How does a binder hold a surface that is part grease, part charge and part bare backbone? That was the problem posed by this site on a glutaredoxin from the fabids. Helices offered nonpolar side chains beside polar ones, one loop carried charges and prolines, and another left a pair of glycines exposed.

The target sequence was: MQEAIPYRTNWLSAGSRDPPVVIKMVSENAVIVFGKRGCCMCHVVKRLLLGLGVNPVVYEVEEDGEVKVIEELTRMVGLEDGSRSSSVQFPAVFVGGKLFGGLERVMATHISGELVPILKDAGALWL

The binder was a nanobody, numbered here sequentially along its chain, and it started as: EVQLVESGGGLVQAGGSLRLSCVASGIRSLIKKVAWYRQPPGNERDWVATILPRGRYHADSVKGRFTVSRDNAKNTLYLQMNSLEPEDTATYYCWDYGLGIWGQGTLVTVSS

In silico complex, binder last:
Amino acid sequence: MQEAIPYRTNWLSAGSRDPPVVIKMVSENAVIVFGKRGCCMCHVVKRLLLGLGVNPVVYEVEEDGEVKVIEELTRMVGLEDGSRSSSVQFPAVFVGGKLFGGLERVMATHISGELVPILKDAGALWL
Amino acid sequence: EVQLVESGGGLVQAGGSLRLSCVASGIRSLIKKVAWYRQPPGNERDWVATILPRGRYHADSVKGRFTVSRDNAKNTLYLQMNSLEPEDTATYYCWDYGLGIWGQGTLVTVSS
């Protein structure tokens, strides 16, 4: 479901060959959540983050696009230093351009008190 | 008045190394979200690498040879380019996602 790319920026007008769309998305947003269209876990993640003062971008993927987006995200994570063998699973939360995890990781770090400092380091909070 | 200034370009033989710098002037805040692009002569700009607060990404064509980094004390972004090839000849630009601005570019020429 990436047939219509909603983002247009001045740096694209120079005729440049852009990074993969998913790299652009994680670069432009301090927190972005990728998930299946209609996924209640994405709503839970968003509400938790809103309660902390963070308004994430939520990118919902249609069923027929899930495999391709997961493959793109998995390849992108492999472009970072040190490749991993595991594939990305939805919901996938990126913080500061790095895969953070899913709903369980967000909730666990919220409960432990680790989440807010990580959000600050990413520039999503500036309390 | 805010500007990004690239430096460190020059002429180098194949197999050599260069380190490019990108410095913000006219602002006091750290530059945290930056991409490097390059424009080969007569061609479009190509993405090279991106550095973010928690992530670093490199295009396949430069993976393992180029490394993007940041020195927060100097508010400076770097692109370390090793094992240069003639195909790396281009004008290199930095782009700041936060400010939405390009630098002026620095020319890298790699001779065979």

All the structures and binding outcomes here came from computer prediction, and none was measured.

At the start, the nanobody's framework residues D46 and W47 held the target loop from R17 to P20. In CDR2, L52 lay against target V26, S27 and G97, R54 reached target V95, G96 and K98, and Y57 covered target I23 and M76. Each design was built on the best so far, the incumbent, and compared with it.

## Design 1: Moving a branch

L52I was predicted to be severely damaging. Leucine had rested against target V26, S27 and G97, but with isoleucine the model could not place the binder reliably. Isoleucine is just as greasy and branches closer to the backbone, so shape probably mattered in this setting.

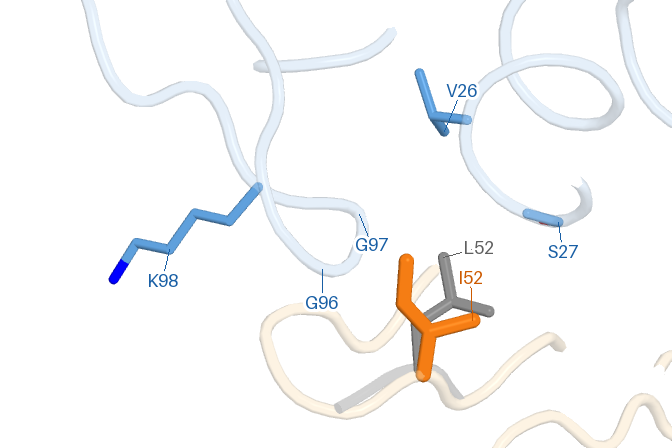
L52I overlaid on the earlier pose near target V26, S27 and G97, with the old side chain gray, the new one orange and target residues blue. Throughout, dashed lines are the polar contacts of just the one model drawn; the text follows the consensus of the predictions, so the two can differ.

## Design 2: Two new rings

T50H+Y97F came out far behind in the prediction. Binder T50 had only grazed target I23 and S27, while Y97, in CDR3, had leaned on S27. One mutation added bulk and the other removed a hydroxyl, and with no dependable pose, neither could be singled out.

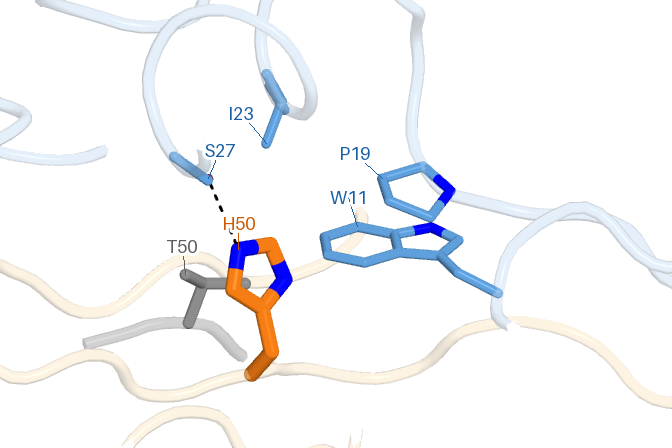
T50H beside target P19, I23 and S27.

## Design 3: Reversing a charge

The model predicted heavy damage from R54D. Arginine had hydrogen-bonded to the backbone of target V95 and G96 and stretched along K98, I118 and A122. Aspartate might seem a natural partner for the target's lysine, yet no convincing complex formed. Burying a carboxylate near backbone carbonyls may have cost too much.

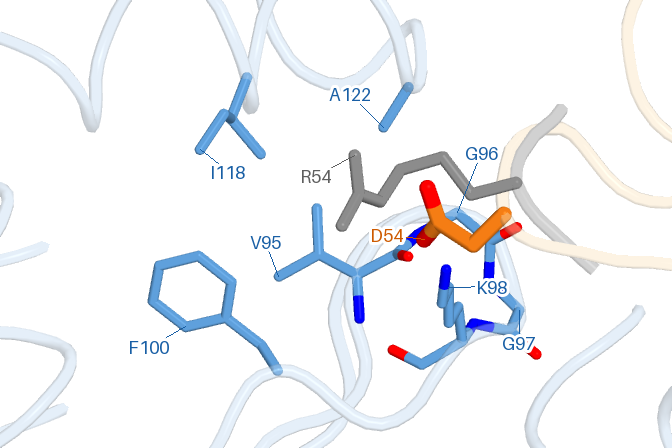
R54D overlaid on the earlier pose near target V95, G96, K98 and I118.

## Design 4: Arginine to lysine

R56K was predicted to be advantageous and became the incumbent. Arginine had brushed target L79, E80 and D81, whereas lysine made no lasting contact. The pose shifted: binder Y57 exchanged target L79 for V26, and binder K63 lost its hydrogen bond to the backbone of target G78. Any benefit was probably indirect, arising from how the loop settled.

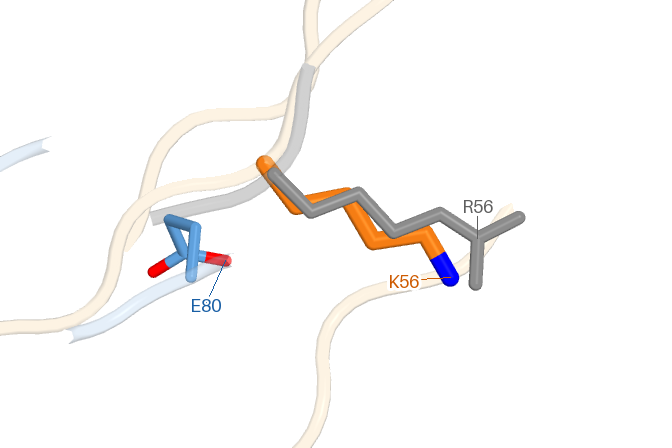
R56K near target E80.

## Design 5: A charge for a ring

With Y57R, the design fell far behind in the prediction. Tyrosine had covered target I23, V26 and M76 and hydrogen-bonded to the backbone of G97. Arginine left the placement uncertain, plausibly because a flexible, charged chain made a poor cover for that nonpolar patch.

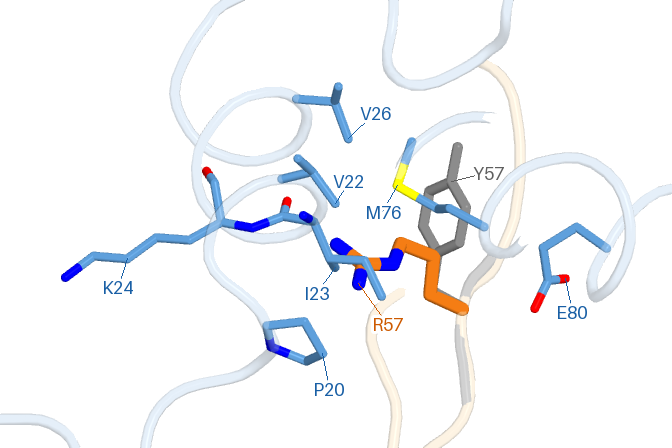
Y57R overlaid on the earlier pose near target I23, V26 and M76.

## Design 6: Down to a methyl

L52A was predicted to do serious damage, and no trustworthy pose emerged. A lone methyl presumably could not fill the space that leucine had occupied against target V26, S27 and G97.

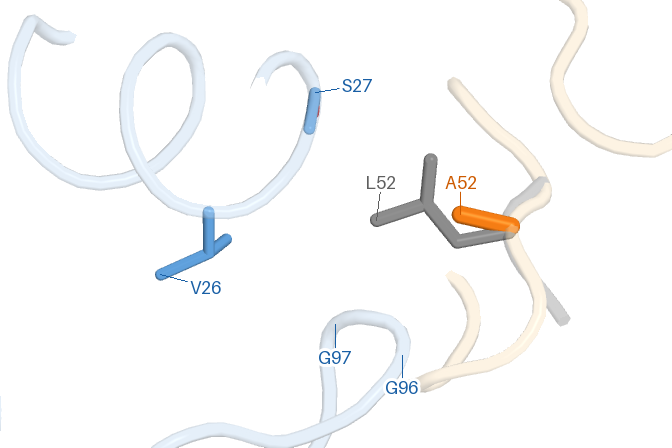
L52A overlaid on the earlier pose near target V26, S27 and G97.

## Design 7: A ring for a charge

R54Y was predicted to be tolerated, roughly level with the incumbent, which stayed. Tyrosine kept the contacts with target V95, G96, K98 and I118 and the main-chain bond to G96, and it added A122. Its other hydrogen bond went to the backbone of I118 instead of V95, and the like-charge pairing with K98 disappeared. A positive charge therefore seemed dispensable here.

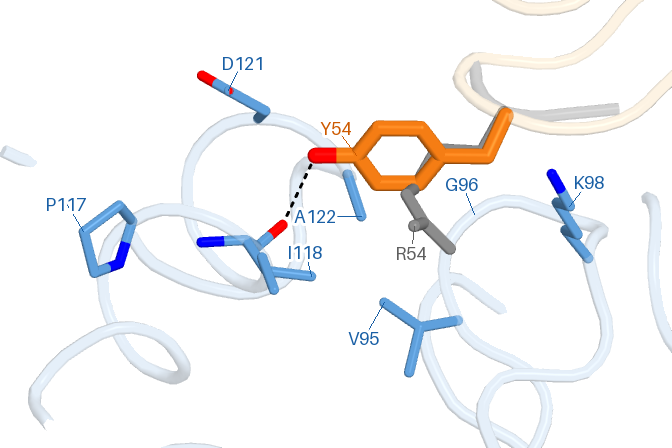
R54Y among target V95, G96, K98, I118 and A122.

## Design 8: Two positions in CDR2

L52I+R54A came out ahead in the prediction and took over as incumbent, with K56 retained. The binder repositioned. I52 touched only target S27, while A54 gave up arginine's reach, and its proximity to the positive K98, and made a main-chain hydrogen bond with target G97. Binder K32 gained a salt bridge to target D121, T50 met target I23, and P53 met target G97. Binder Y57 lost target V26 and its bond to G97.

Why had isoleucine fared so differently in the first design? Perhaps a small residue at 54 allowed a pose that accommodated it. But R54A was never tried alone, and position 56 also differed, so the credit belonged to the combination.

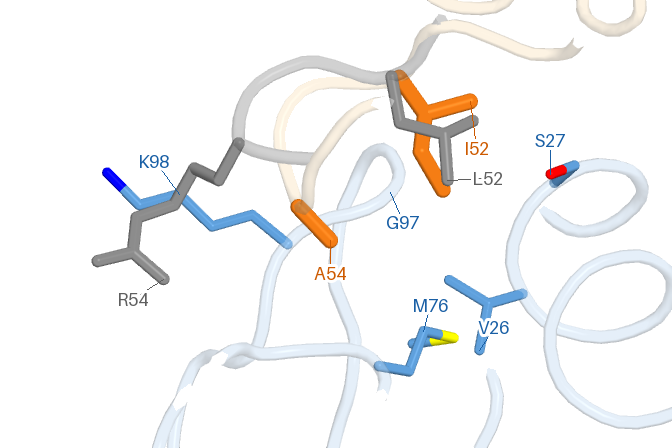
L52I+R54A near target V26, S27, G97 and K98, with the old binder overlaid on the new pose.

## Design 9: One larger, one smaller

For K33F+I52A, the prediction was severe damage. Both original residues had touched target S27, and K33, in CDR1, had also hydrogen-bonded to its backbone. Phenylalanine's side chain cannot donate such a bond, and alanine offers little surface. Either could have explained why the model found no settled complex.

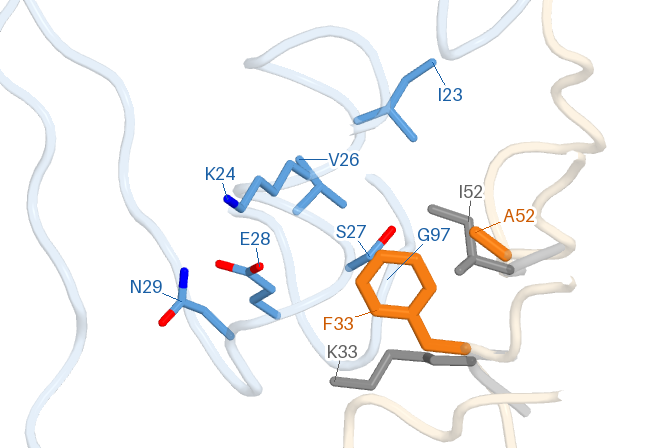
K33F+I52A overlaid on the earlier pose near target V26, S27 and E28.

## Design 10: A hydroxyl without the ring

Y57S landed far behind the incumbent in the prediction. Serine still touched target I23 but lost both the contact with M76 and tyrosine's hydrogen bond to that residue's backbone. New contacts, from binder I52 to target V26 and binder A54 to target F94, did not compensate. The ring apparently supplied both coverage and reach.

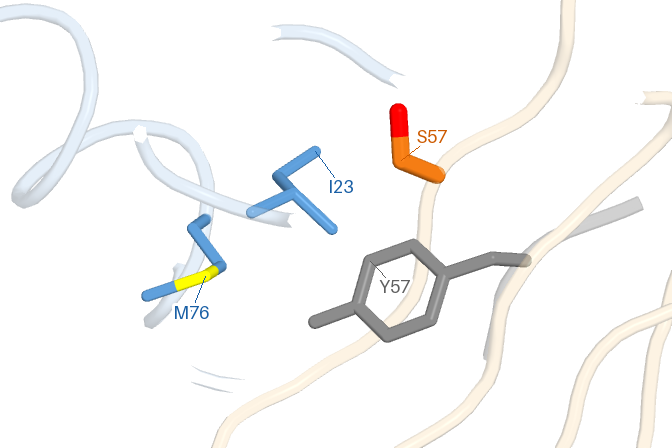
Y57S beside target I23 and M76.

## Design 11: Lysine to histidine

K33H was predicted to be highly damaging, and the binder's position became unreliable. This mutation isolated position 33. Histidine can donate a hydrogen bond, but it is shorter, stiffer and mostly neutral, and it probably could not reproduce lysine's hold on target S27.

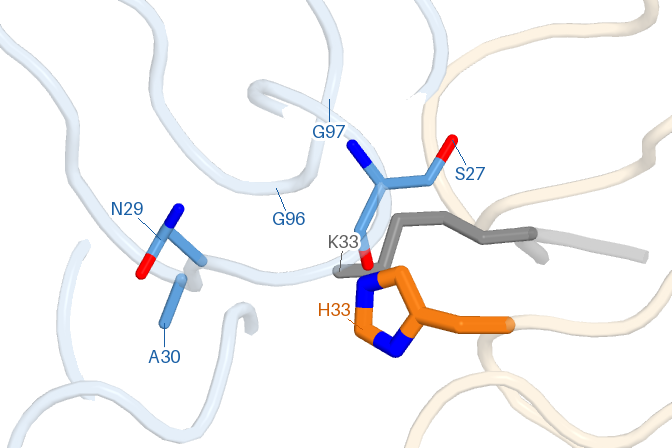
K33H near target S27, N29 and A30.

## Design 12: Two small hydroxyls

The prediction put A54S+Y57T far behind. S54 kept the main-chain bond to target G97, added hydrogen bonds to the backbone of G97 and L99, and touched M76. T57, however, hardly reached target I23 and lost M76. Given the result with Y57S, the missing ring was the likelier cause, although the two mutations were not separated.

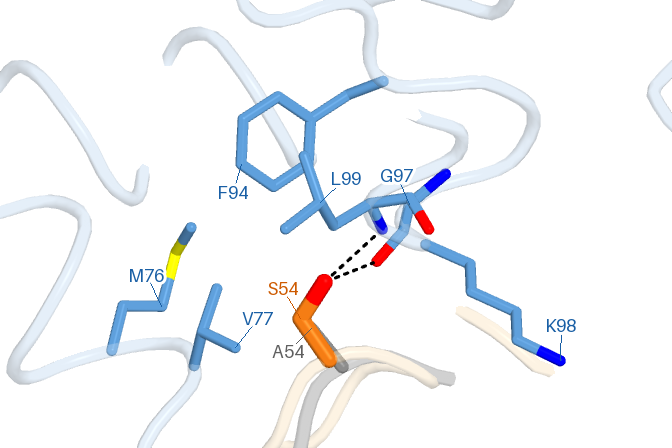
A54S near target M76, G97 and L99.

## Design 13: Replacing two tyrosines

Y57W+Y97K was predicted to be deeply damaging. Binder Y57 had covered target I23 and M76, and Y97 had rested against target S27 and E28. Tryptophan kept an aromatic surface, and lysine might have paired with E28, but no credible pose emerged to show which mutation was responsible.

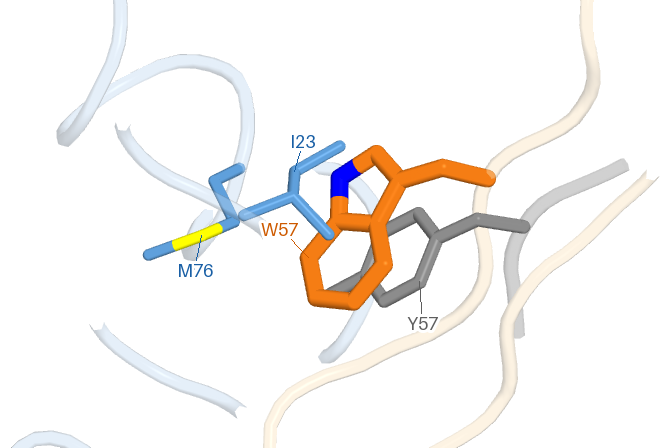
Y57W beside target I23 and M76.

## Design 14: Proline and tyrosine

K33P+I52Y trailed by a wide margin in the prediction. Both contacts with target S27 were altered at once, and the model could not settle on an arrangement. Proline removed lysine's amine and constrained the backbone, while tyrosine may have crowded the target helix.

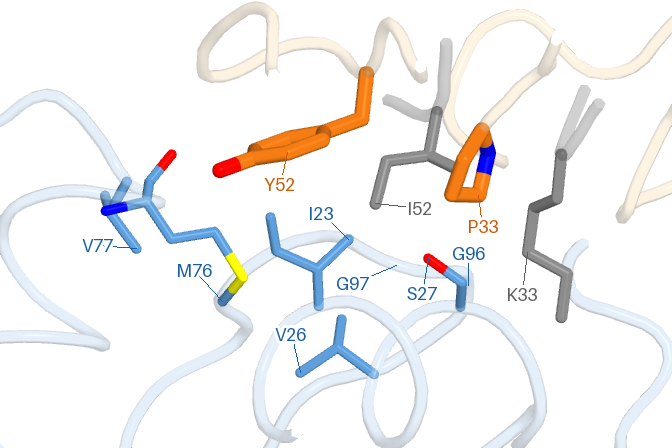
K33P+I52Y near target V26, S27 and G97.

## Design 15: Two shorter side chains

Substantial damage was predicted for K33S+I52V. Locally, little seemed lost: S33 still bonded to the backbone of target S27, and V52 touched S27, G96 and G97. But the pose moved, binder K32 lost its salt bridge to target D121, and binder P53 slid from target G97 and K98 to G96. Those losses may have outweighed the preserved contacts.

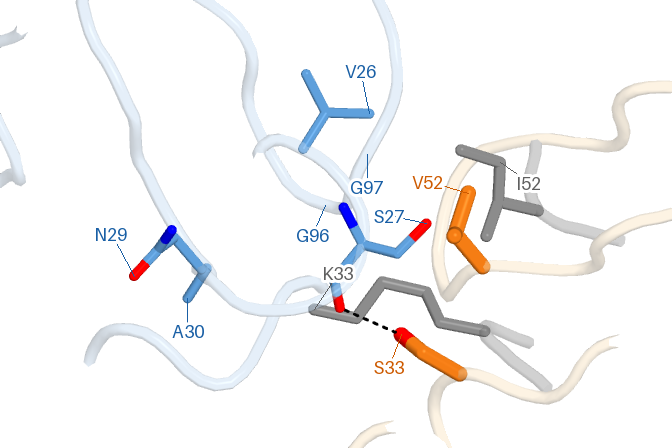
K33S+I52V near target S27, G96 and G97.

## Design 16: Valine and histidine

T50V+Y97H came out a long way behind in the prediction, without a reliable pose. Valine looked reasonable beside target I23, where T50 had sat, and histidine offered another ring for target S27 and E28. The earlier contacts did not explain so large a loss.

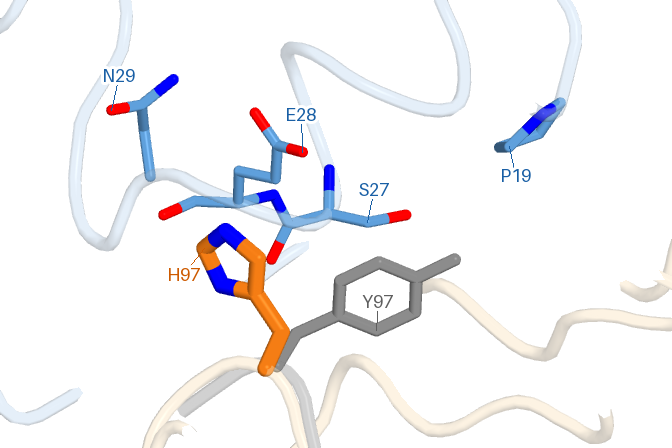
Y97H overlaid on the earlier pose near target S27 and E28.

## Design 17: Arginine and leucine

I52R+Y97L was predicted to be badly damaging and yielded no secure placement. It put a long, charged chain against target S27 and removed the ring that had spanned S27 and E28. Either change might have disturbed the fit along this helix.

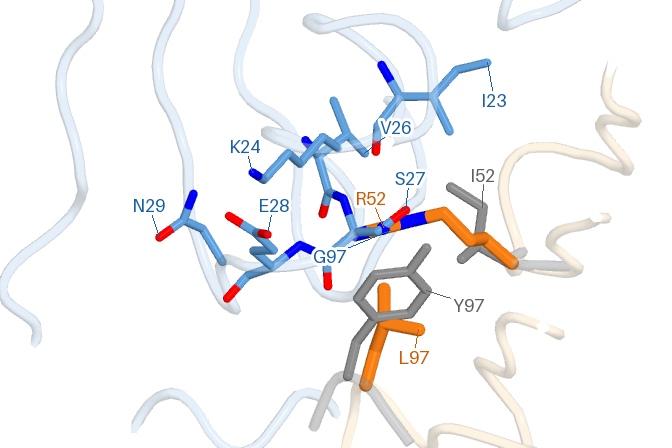
I52R+Y97L overlaid on the earlier pose near target V26, S27 and E28.

## Design 18: An amide for a hydrocarbon

I52N finished far behind in the prediction. Asparagine replaced isoleucine's nonpolar contact with a hydrogen bond to target S27, while binder D46 lost its close fit against target R17 and binder P53 lost target K98. The new bond probably did not repay the cost of taking an amide out of water.

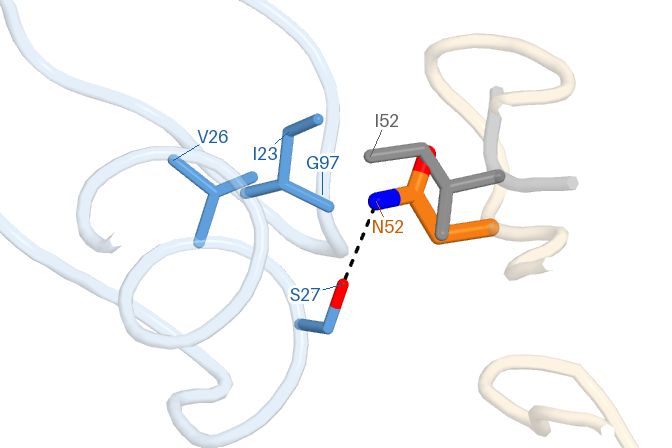
I52N near target V26, S27 and G97.

## What the target asked for

The best overall was design 8, carrying L52I+R54A+R56K. It came out far ahead of the start in the prediction, with a confidently modelled interface.

Its sequence was: EVQLVESGGGLVQAGGSLRLSCVASGIRSLIKKVAWYRQPPGNERDWVATIIPAGKYHADSVKGRFTVSRDNAKNTLYLQMNSLEPEDTATYYCWDYGLGIWGQGTLVTVSS

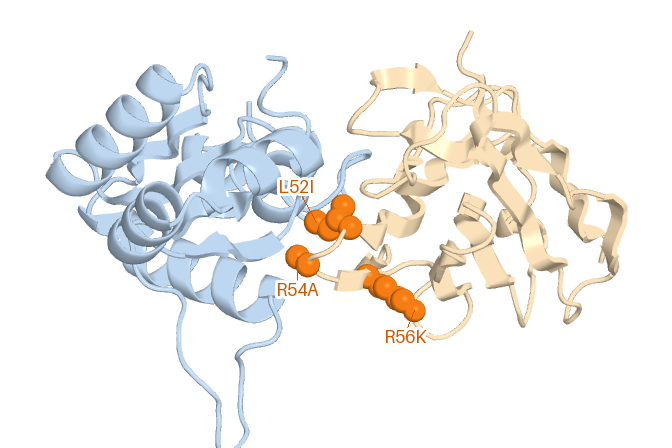
The final complex, with the target pale blue, the binder pale orange and side chains that differ from the start as orange spheres.

The predictions favored a binder that held several patches together. On the framework, acidic E44 and D46 formed salt bridges with target R17, while W47 bonded to its backbone and covered D18 to P20. Binder K32 paired with target D121, and P53 lay against target G97 and K98. These positions were never mutated, so their importance was inferred from contacts alone.

At the target helices, the predictions favored tyrosine at binder position 57 over I23 and M76, and lysine at 33 and a medium-sized hydrocarbon at 52 against S27. The preferred hydrocarbon depended on its neighbors: leucine in the starting design, isoleucine alongside A54 and K56. Position 54 bonded to the target's glycine loop through its main chain and needed no positive charge. T50 and Y97 seemed worth keeping, although they were changed only in pairs.

The predictions argued against aspartate at 54, histidine at 33, a tiny or polar residue at 52, and loss of the tyrosine at 57. An extra hydrogen bond was no guarantee of better predicted binding when the surrounding fit gave way.